The target, a GreA/GreB C-terminal domain-containing transcription elongation factor from a Verrucomicrobiota bacterium: MTARGAKHLRDELQKLRAANADTKRVAELEQILASIHVVDPPDPASNSVGFGATVTVKDKKGRTETYTVLGVDELDLEPDAVSWISPIGKALLAADKGDWITLEDGRAAKIVKIERKSDA

The starting minibinder, 79 residues long: SMVRARITRLVTLFADETRTALVRAKADGYSLDNVIRRLFDEHQRSFKPQLGDPAAAREAMSRYLDEAGPIFKAVEAAQ

Backbone model:
Amino acid sequence: MTARGAKHLRDELQKLRAANADTKRVAELEQILASIHVVDPPDPASNSVGFGATVTVKDKKGRTETYTVLGVDELDLEPDAVSWISPIGKALLAADKGDWITLEDGRAAKIVKIERKSDA
Amino acid sequence: SMVRARITRLVTLFADETRTALVRAKADGYSLDNVIRRLFDEHQRSFKPQLGDPAAAREAMSRYLDEAGPIFKAVEAAQ
Repeated sequence: MTARGAKHLRDELQKLRAANADTKRVAELEQILASIHVVDPPDPASNSVGFGATVTVKDKKGRTETYTVLGVDELDLEPDAVSWISPIGKALLAADKGDWITLEDGRAAKIVKIERKSDA
Repeated sequence: SMVRARITRLVTLFADETRTALVRAKADGYSLDNVIRRLFDEHQRSFKPQLGDPAAAREAMSRYLDEAGPIFKAVEAAQ
């Protein structure tokens, strides 16, 4: 089943539950949705900065910097590591490619590249 | 709105799950970073299909991180 087909069924289920109607149809939809494999396109998730990603940002002067978002105890694993709880780490994890973020020195920088180690 | 209420519900649920998992890991002597890495992967993947809108998912993730950071620090510092 496609992702669009699965979304249609989930929307119908949600509508029926909100109306507290047609409990037989609700049970049927729950069983169908529990048993399907949905093949989602990878592109929407690939624009997100994920935990462990290496991100290249470019400031307004064209200077680039690289950050790898890691755990608090993992900062020595990469030379460009920032922790996920730091202001820059949180800004990166909440952002997508093309977004502007604020660096620690106050400069605005745009996310121009996201590399995941599993994608290398 | 319904989308904002759903964001708040999911963020609250995920923050509570995060607190519970981190407290348990701290008590058992397990790595808090390993726990948070798994939870982030799961939560980030969950926001988009449950909210159905990329902008809503980014807002939810931003709000979740704002709650999870203090939780992590508090658990890490606990005796």

The site consisted mostly of loops and one helix. Target Phe51, Val72, Trp84, Ile85, Leu93 and Ala94 formed a hydrophobic surface, bordered by Lys90 and the acidic Asp73, Glu74, Asp96 and Asp99. The binder covered it with Ile36 and Phe40 from helix 2 and Met61, Leu65, Ala68 and Phe72 from helix 3. Every structure and binding outcome described here was computed, not measured.

## Design 1: F40Y/S62M

With F40Y/S62M, predicted affinity decreased sharply from the starting design. Binder Phe40 had nestled against target Phe51, Trp84 and Leu93, while binder Ser62 only grazed target Ala94. The variant could not be placed reliably. Burying a tyrosine hydroxyl may have been costly, though the swaps were not separated.

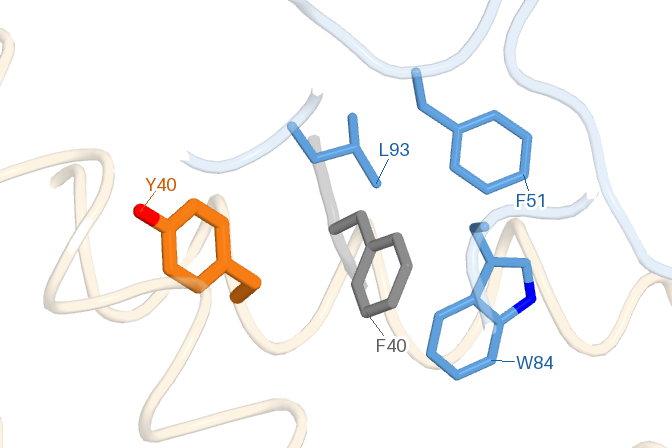
F40Y on the earlier pose, with the old side chain gray, the new one orange and target Phe51, Trp84 and Leu93 blue. These views use one predicted model apiece and draw its polar contacts as dashes; the text counts only contacts that most of the models share.

## Design 2: F40V/F72L

F40V/F72L greatly underperformed the start in silico and gave no dependable complex. Both binder phenylalanines had touched target Trp84, with binder Phe72 also reaching target Val72. Smaller aliphatic side chains probably left this surface poorly covered.

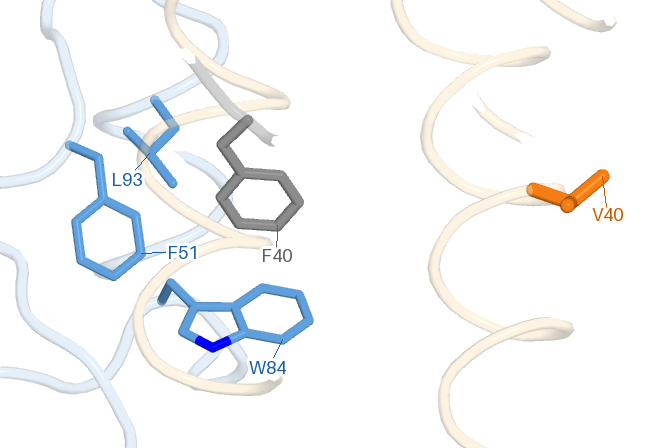
F40V on the earlier pose, beside target Phe51, Trp84 and Leu93.

## Design 3: A55E/P70E

A55E/P70E brought a large increase in predicted affinity and became the running best. Neither helix 3 position made lasting target contact before or after, but the binder shifted and its Ile36 gained packing against target Phe51. Proline lacks the amide hydrogen that a helix uses for hydrogen bonding, so replacing it may have steadied helix 3. Neither swap was tested alone.

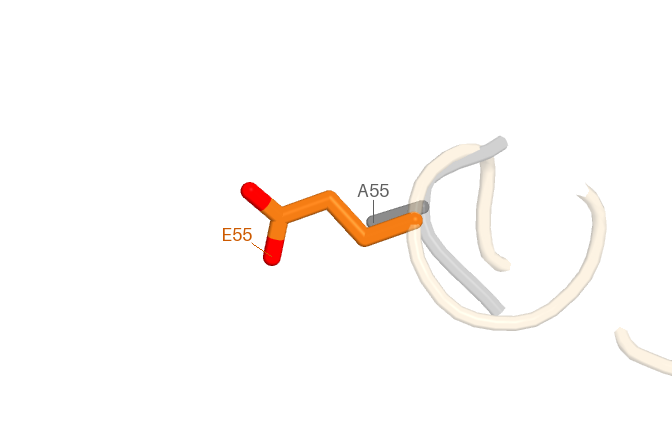
A55E, with the old binder laid onto the new pose and no target residue close enough to draw.

## Design 4: R38D/L65W

Predicted affinity fell steeply with R38D/L65W. Binder Leu65 had fitted among target Trp84, Lys90, Leu93 and Ala94, whereas binder Arg38 merely brushed target Glu30. No convincing binding mode emerged, plausibly because tryptophan was too bulky for the leucine's space.

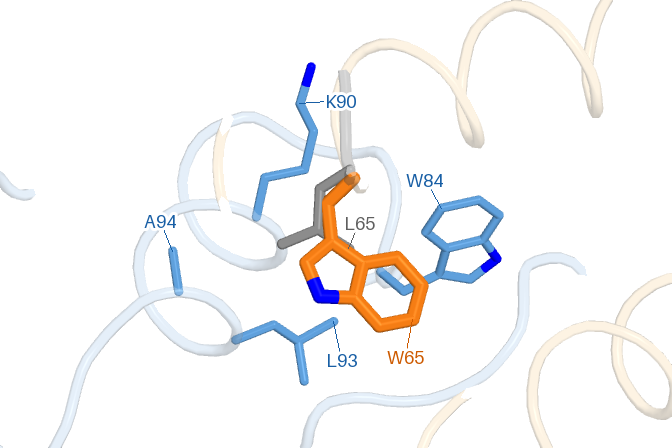
L65W on the earlier pose, among target Trp84, Lys90, Leu93 and Ala94.

## Design 5: P49I/G69N

P49I/G69N underperformed the running best in silico. Binder position 49, in helix 2, stayed without a steady partner, while the new Asn69 packed against target Ile85. The shifted binder gained hydrogen bonds to target Ser48 and Lys90, but its Leu65 left target Trp84 and its Lys73 left target Ile85. The lost packing may have outweighed the gains.

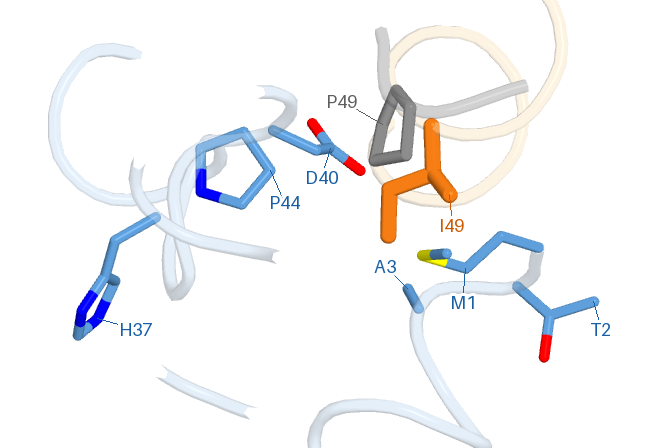
P49I with target Met1, Thr2, Ala3, His37, Asp40 and Pro44.

## Design 6: E42L/F72R

E42L/F72R lowered predicted affinity substantially, leaving no trustworthy pose. Binder Glu42 had no regular target contact, so the likelier cause was putting a charged arginine where phenylalanine had covered target Val72 and Trp84.

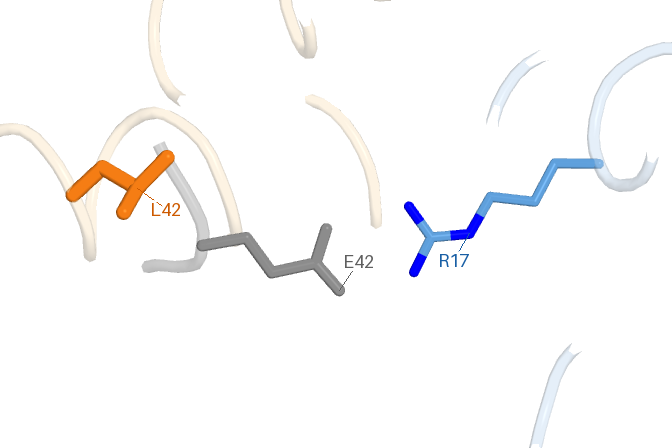
E42L on the earlier pose, near target Arg17.

## Design 7: Q44D/K48Y/L65K

In silico, Q44D/K48Y/L65K underperformed by a wide margin and could not be positioned with confidence. Binder Gln44 had hydrogen-bonded to the backbone of target Val49, and binder Lys48 had formed a salt bridge with target Asp96. The swaps put both at risk and brought a charge into the largely nonpolar surroundings of binder Leu65. Any of these could have contributed.

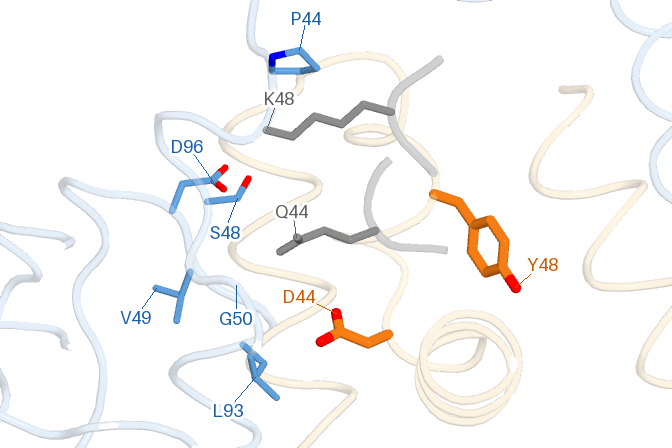
K48Y and Q44D on the earlier pose, with target residues including Ser48, Val49, Leu93 and Asp96.

## Design 8: I36A/F72V

A large decrease in predicted affinity followed I36A/F72V. Binder Ile36 had rested on target Phe51 and Trp84, and binder Phe72 on target Val72 and Trp84. Shortening both presumably stripped packing from around the tryptophan, although no reliable structure was available to show it.

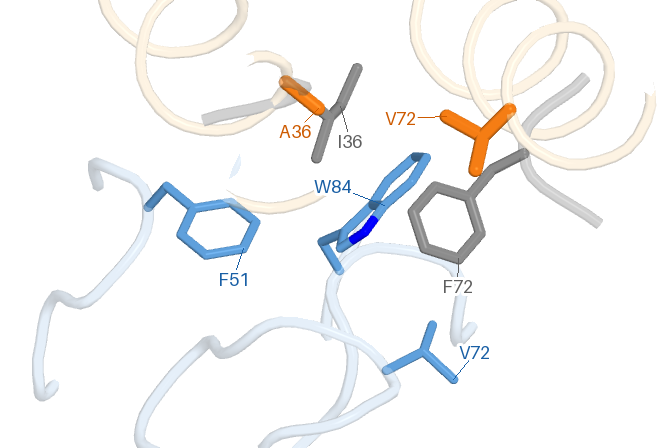
F72V and I36A with target Phe51, Val72 and Trp84.

## Design 9: D33N/R38Y/M61Y

D33N/R38Y/M61Y strongly underperformed in silico, and its placement was uncertain. Binder Asp33, in helix 2, had hydrogen-bonded to the backbone of target Val72 and Asp73, and binder Met61 had leaned on target Ala94. Asparagine may have held that loop less well, or either tyrosine may have fitted poorly.

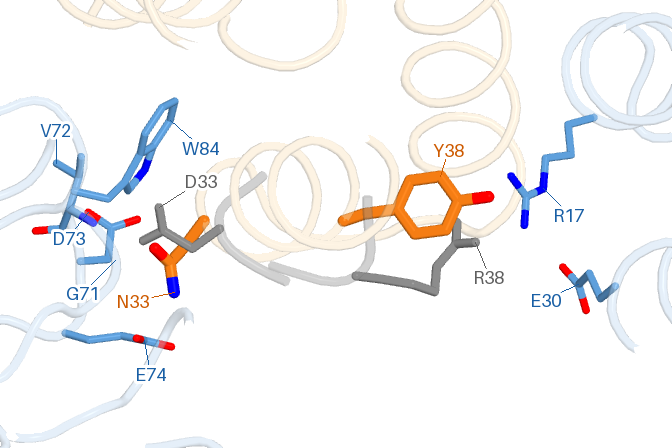
D33N and R38Y on the earlier pose, with target residues including Glu30, Val72, Asp73 and Trp84.

## Design 10: D16N/R37E/F72L

Predicted affinity dropped far below the running best with D16N/R37E/F72L, and no credible complex formed. Binder Asp16 lay off the interface in helix 1, but binder Arg37 had packed on target Phe51 and paired with target Glu74. Reversing that charge probably introduced repulsion, while the binder also lost the ring of Phe72.

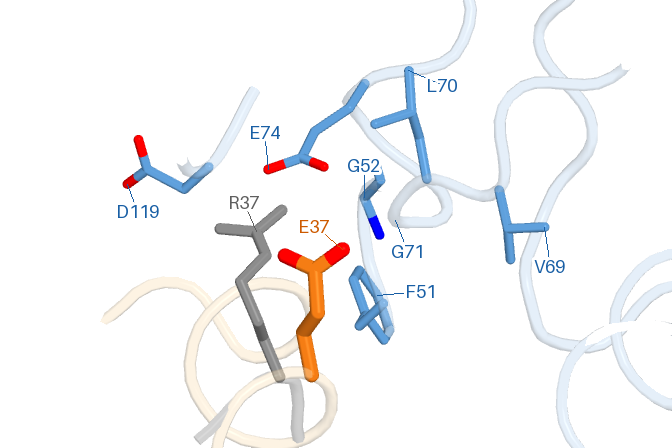
R37E on the earlier pose, with target residues including Phe51, Gly71 and Glu74.

## Design 11: E17Q/R37L

E17Q/R37L decreased predicted affinity. Binder position 17 remained outside the interface. The new Leu37 packed against target Phe51 and Trp84 but gave up the salt bridge to Glu74. The binder moved, gaining hydrogen bonds to target Ser35 and Trp84 while its own Ile36, Phe40 and Leu65 each lost some packing. The new contacts apparently did not repay those losses.

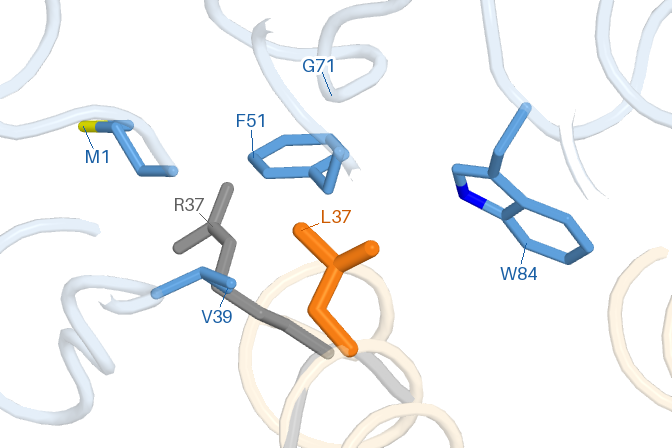
R37L in the new pose, with target residues including Phe51, Gly71 and Trp84.

## Design 12: N34D/P49E

N34D/P49E outperformed the running best in silico, and both swaps were carried forward. Binder Asn34 had skimmed target Glu74, and neither new helix 2 carboxylate held a steady contact. As the pose adjusted, binder Asp33 gained a hydrogen bond to target Trp84, and binder Lys48 gained one to target Ser48. The benefit therefore seemed indirect.

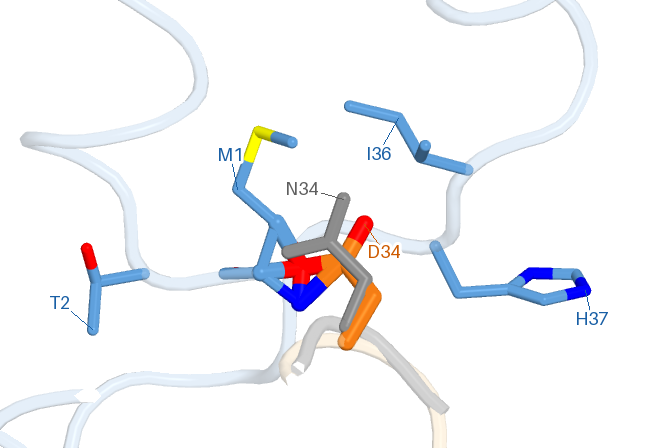
N34D in the new pose, with target Met1, Thr2, Ile36 and His37.

## Design 13: Q44H/D66S/F72E

With Q44H/D66S/F72E, predicted affinity decreased heavily and the binding mode was unresolved. Binder Gln44 had by now been only lightly engaged, but binder Asp66 had paired with target Lys90, and binder Phe72 had covered target Val72, Trp84 and Ile85. Removing a salt bridge and placing a carboxylate on that hydrophobic patch were both plausible penalties.

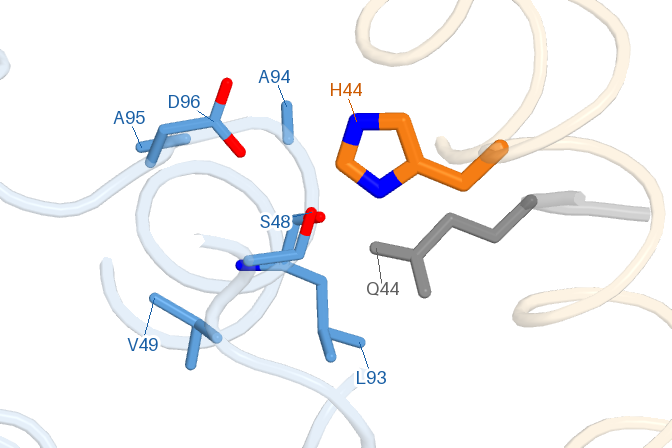
Q44H with target residues including Ser48, Val49, Leu93 and Asp96.

## Design 14: I36F/L65F

I36F/L65F underperformed severely in silico. In a shifted pose, binder Phe36 kept the isoleucine's partners, target Phe51 and Trp84. Binder Phe65 retained target Lys90, Leu93 and Ala94 but lost Trp84. The larger rings found no new partners, suggesting that shape mattered more than hydrophobic bulk.

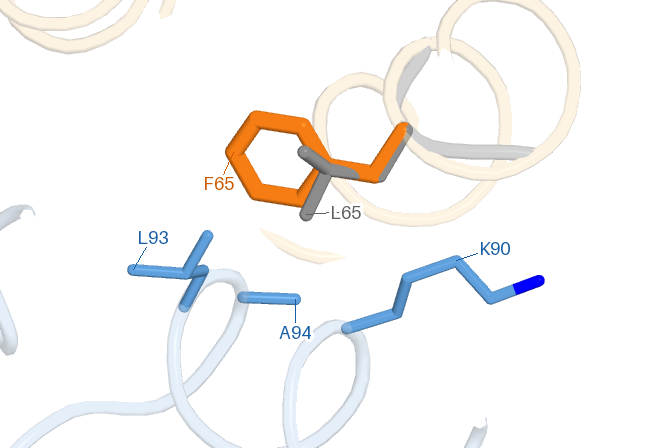
L65F in the new pose, against target Lys90, Leu93 and Ala94.

## Design 15: R38D/R58K/G69S

Predicted affinity increased with R38D/R58K/G69S, which became the running best. Where glycine had hardly reached the target, binder Ser69 packed against target Trp84 and Ile85 and hydrogen-bonded to Lys90. Binder Lys58 kept the arginine's salt bridge to target Asp99 but not its packing on Ala94, and binder Asp38 had no lasting contact. The pose shifted, parting binder Lys48 from target Asp96.

Serine, small yet able to hydrogen-bond, offered the most direct explanation, though it was not isolated. That R38D was tolerated here also pointed to L65W as the problem in design 4.

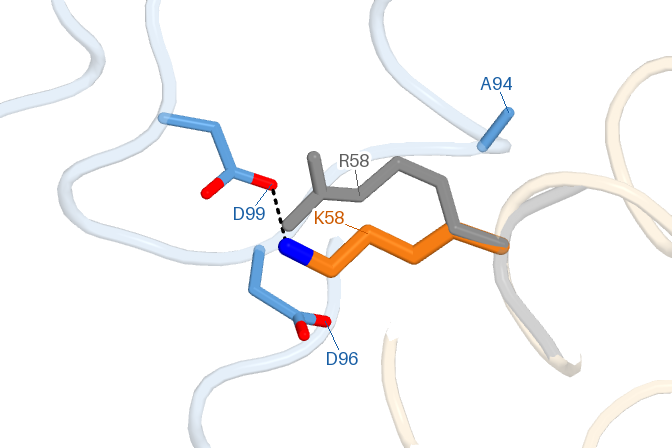
R58K in the new pose, with target Ala94, Asp96 and Asp99.

## Design 16: R45M/L65F

R45M/L65F caused a steep decrease in predicted affinity. Binder Met45 only grazed target Asp43, and binder Phe65 again lost target Trp84. Contacts rearranged elsewhere: binder Phe40 traded target Gly50 for Trp84, and binder Lys48 traded target Ser48 for Asp96. Taken with design 14, this suggested that a ring at binder position 65 disturbed the fit.

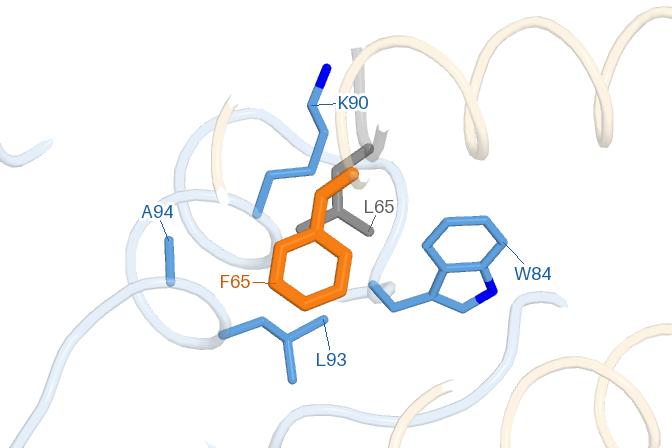
L65F with target Trp84, Lys90, Leu93 and Ala94.

## Design 17: R45T/K48E

R45T/K48E fell far short of the running best in silico. Binder position 45 had no stable partner before or after, while the swap of binder Lys48 removed its hydrogen bond to target Ser48, and the pose moved. Glutamate may also have been unwelcome near target Asp96, the lysine's earlier partner, but the contacts only partly explained so large a loss.

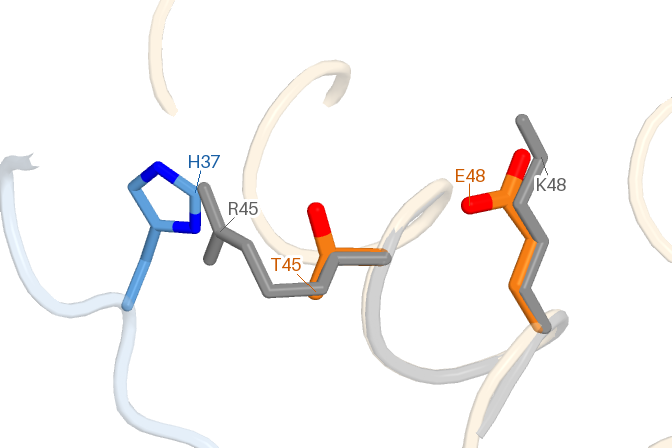
K48E and R45T in the new pose, with target His37.

## Design 18: R37E/F72L

Predicted affinity decreased greatly with R37E/F72L. Binder Glu37 still touched target Phe51 but now faced Glu74 with a like charge. Binder Leu72 kept target Trp84 and lost Val72, and in the shifted pose binder Asp33 also approached target Glu74. Repulsion and thinner packing probably both contributed, as suspected in design 10.

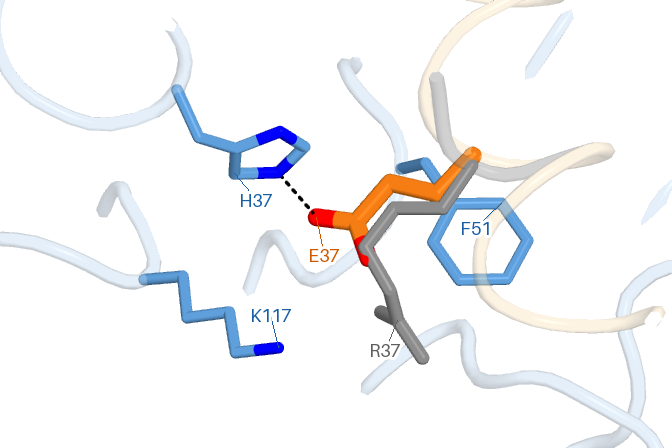
R37E in the new pose, with target His37, Phe51 and Lys117.

## The overall best

Design 15 was the overall best and far outperformed the start in silico, carrying N34D/R38D/P49E/A55E/R58K/G69S/P70E.

Its sequence: SMVRARITRLVTLFADETRTALVRAKADGYSLDDVIRDLFDEHQRSFKEQLGDPEAAKEAMSRYLDEASEIFKAVEAAQ

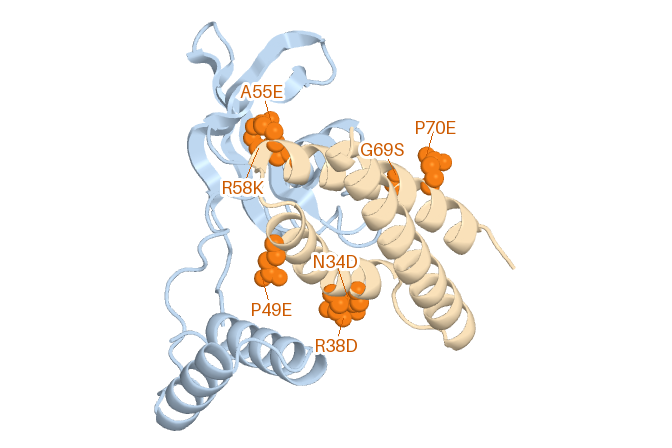
The final complex, with the target pale blue, the binder pale orange and side chains that differ from the start as orange spheres.

## What this target wants

The predictions favored a closely fitted hydrophobic face, with binder Ile36, Phe40, Leu65 and Phe72 covering target Phe51, Val72, Trp84 and Leu93. Every design that shrank, enlarged or charged these binder residues fared much worse, although always alongside other swaps. At binder position 69, a small polar serine appeared to suit target Trp84, Ile85 and Lys90.

Around that face, the favored design had binder Asp33 holding the backbone of target Val72 and Asp73. Binder Arg37, Lys48 and Lys58 offered basic side chains to target Glu74, Ser48 and Asp99, respectively, and binder Asp66 paired with target Lys90. The predictions argued against acids at binder positions 37 and 48, aromatic rings at 65 and, more tentatively, proline within helix 3. They favored designs that kept the hydrophobic face intact and placed new acidic residues outside it.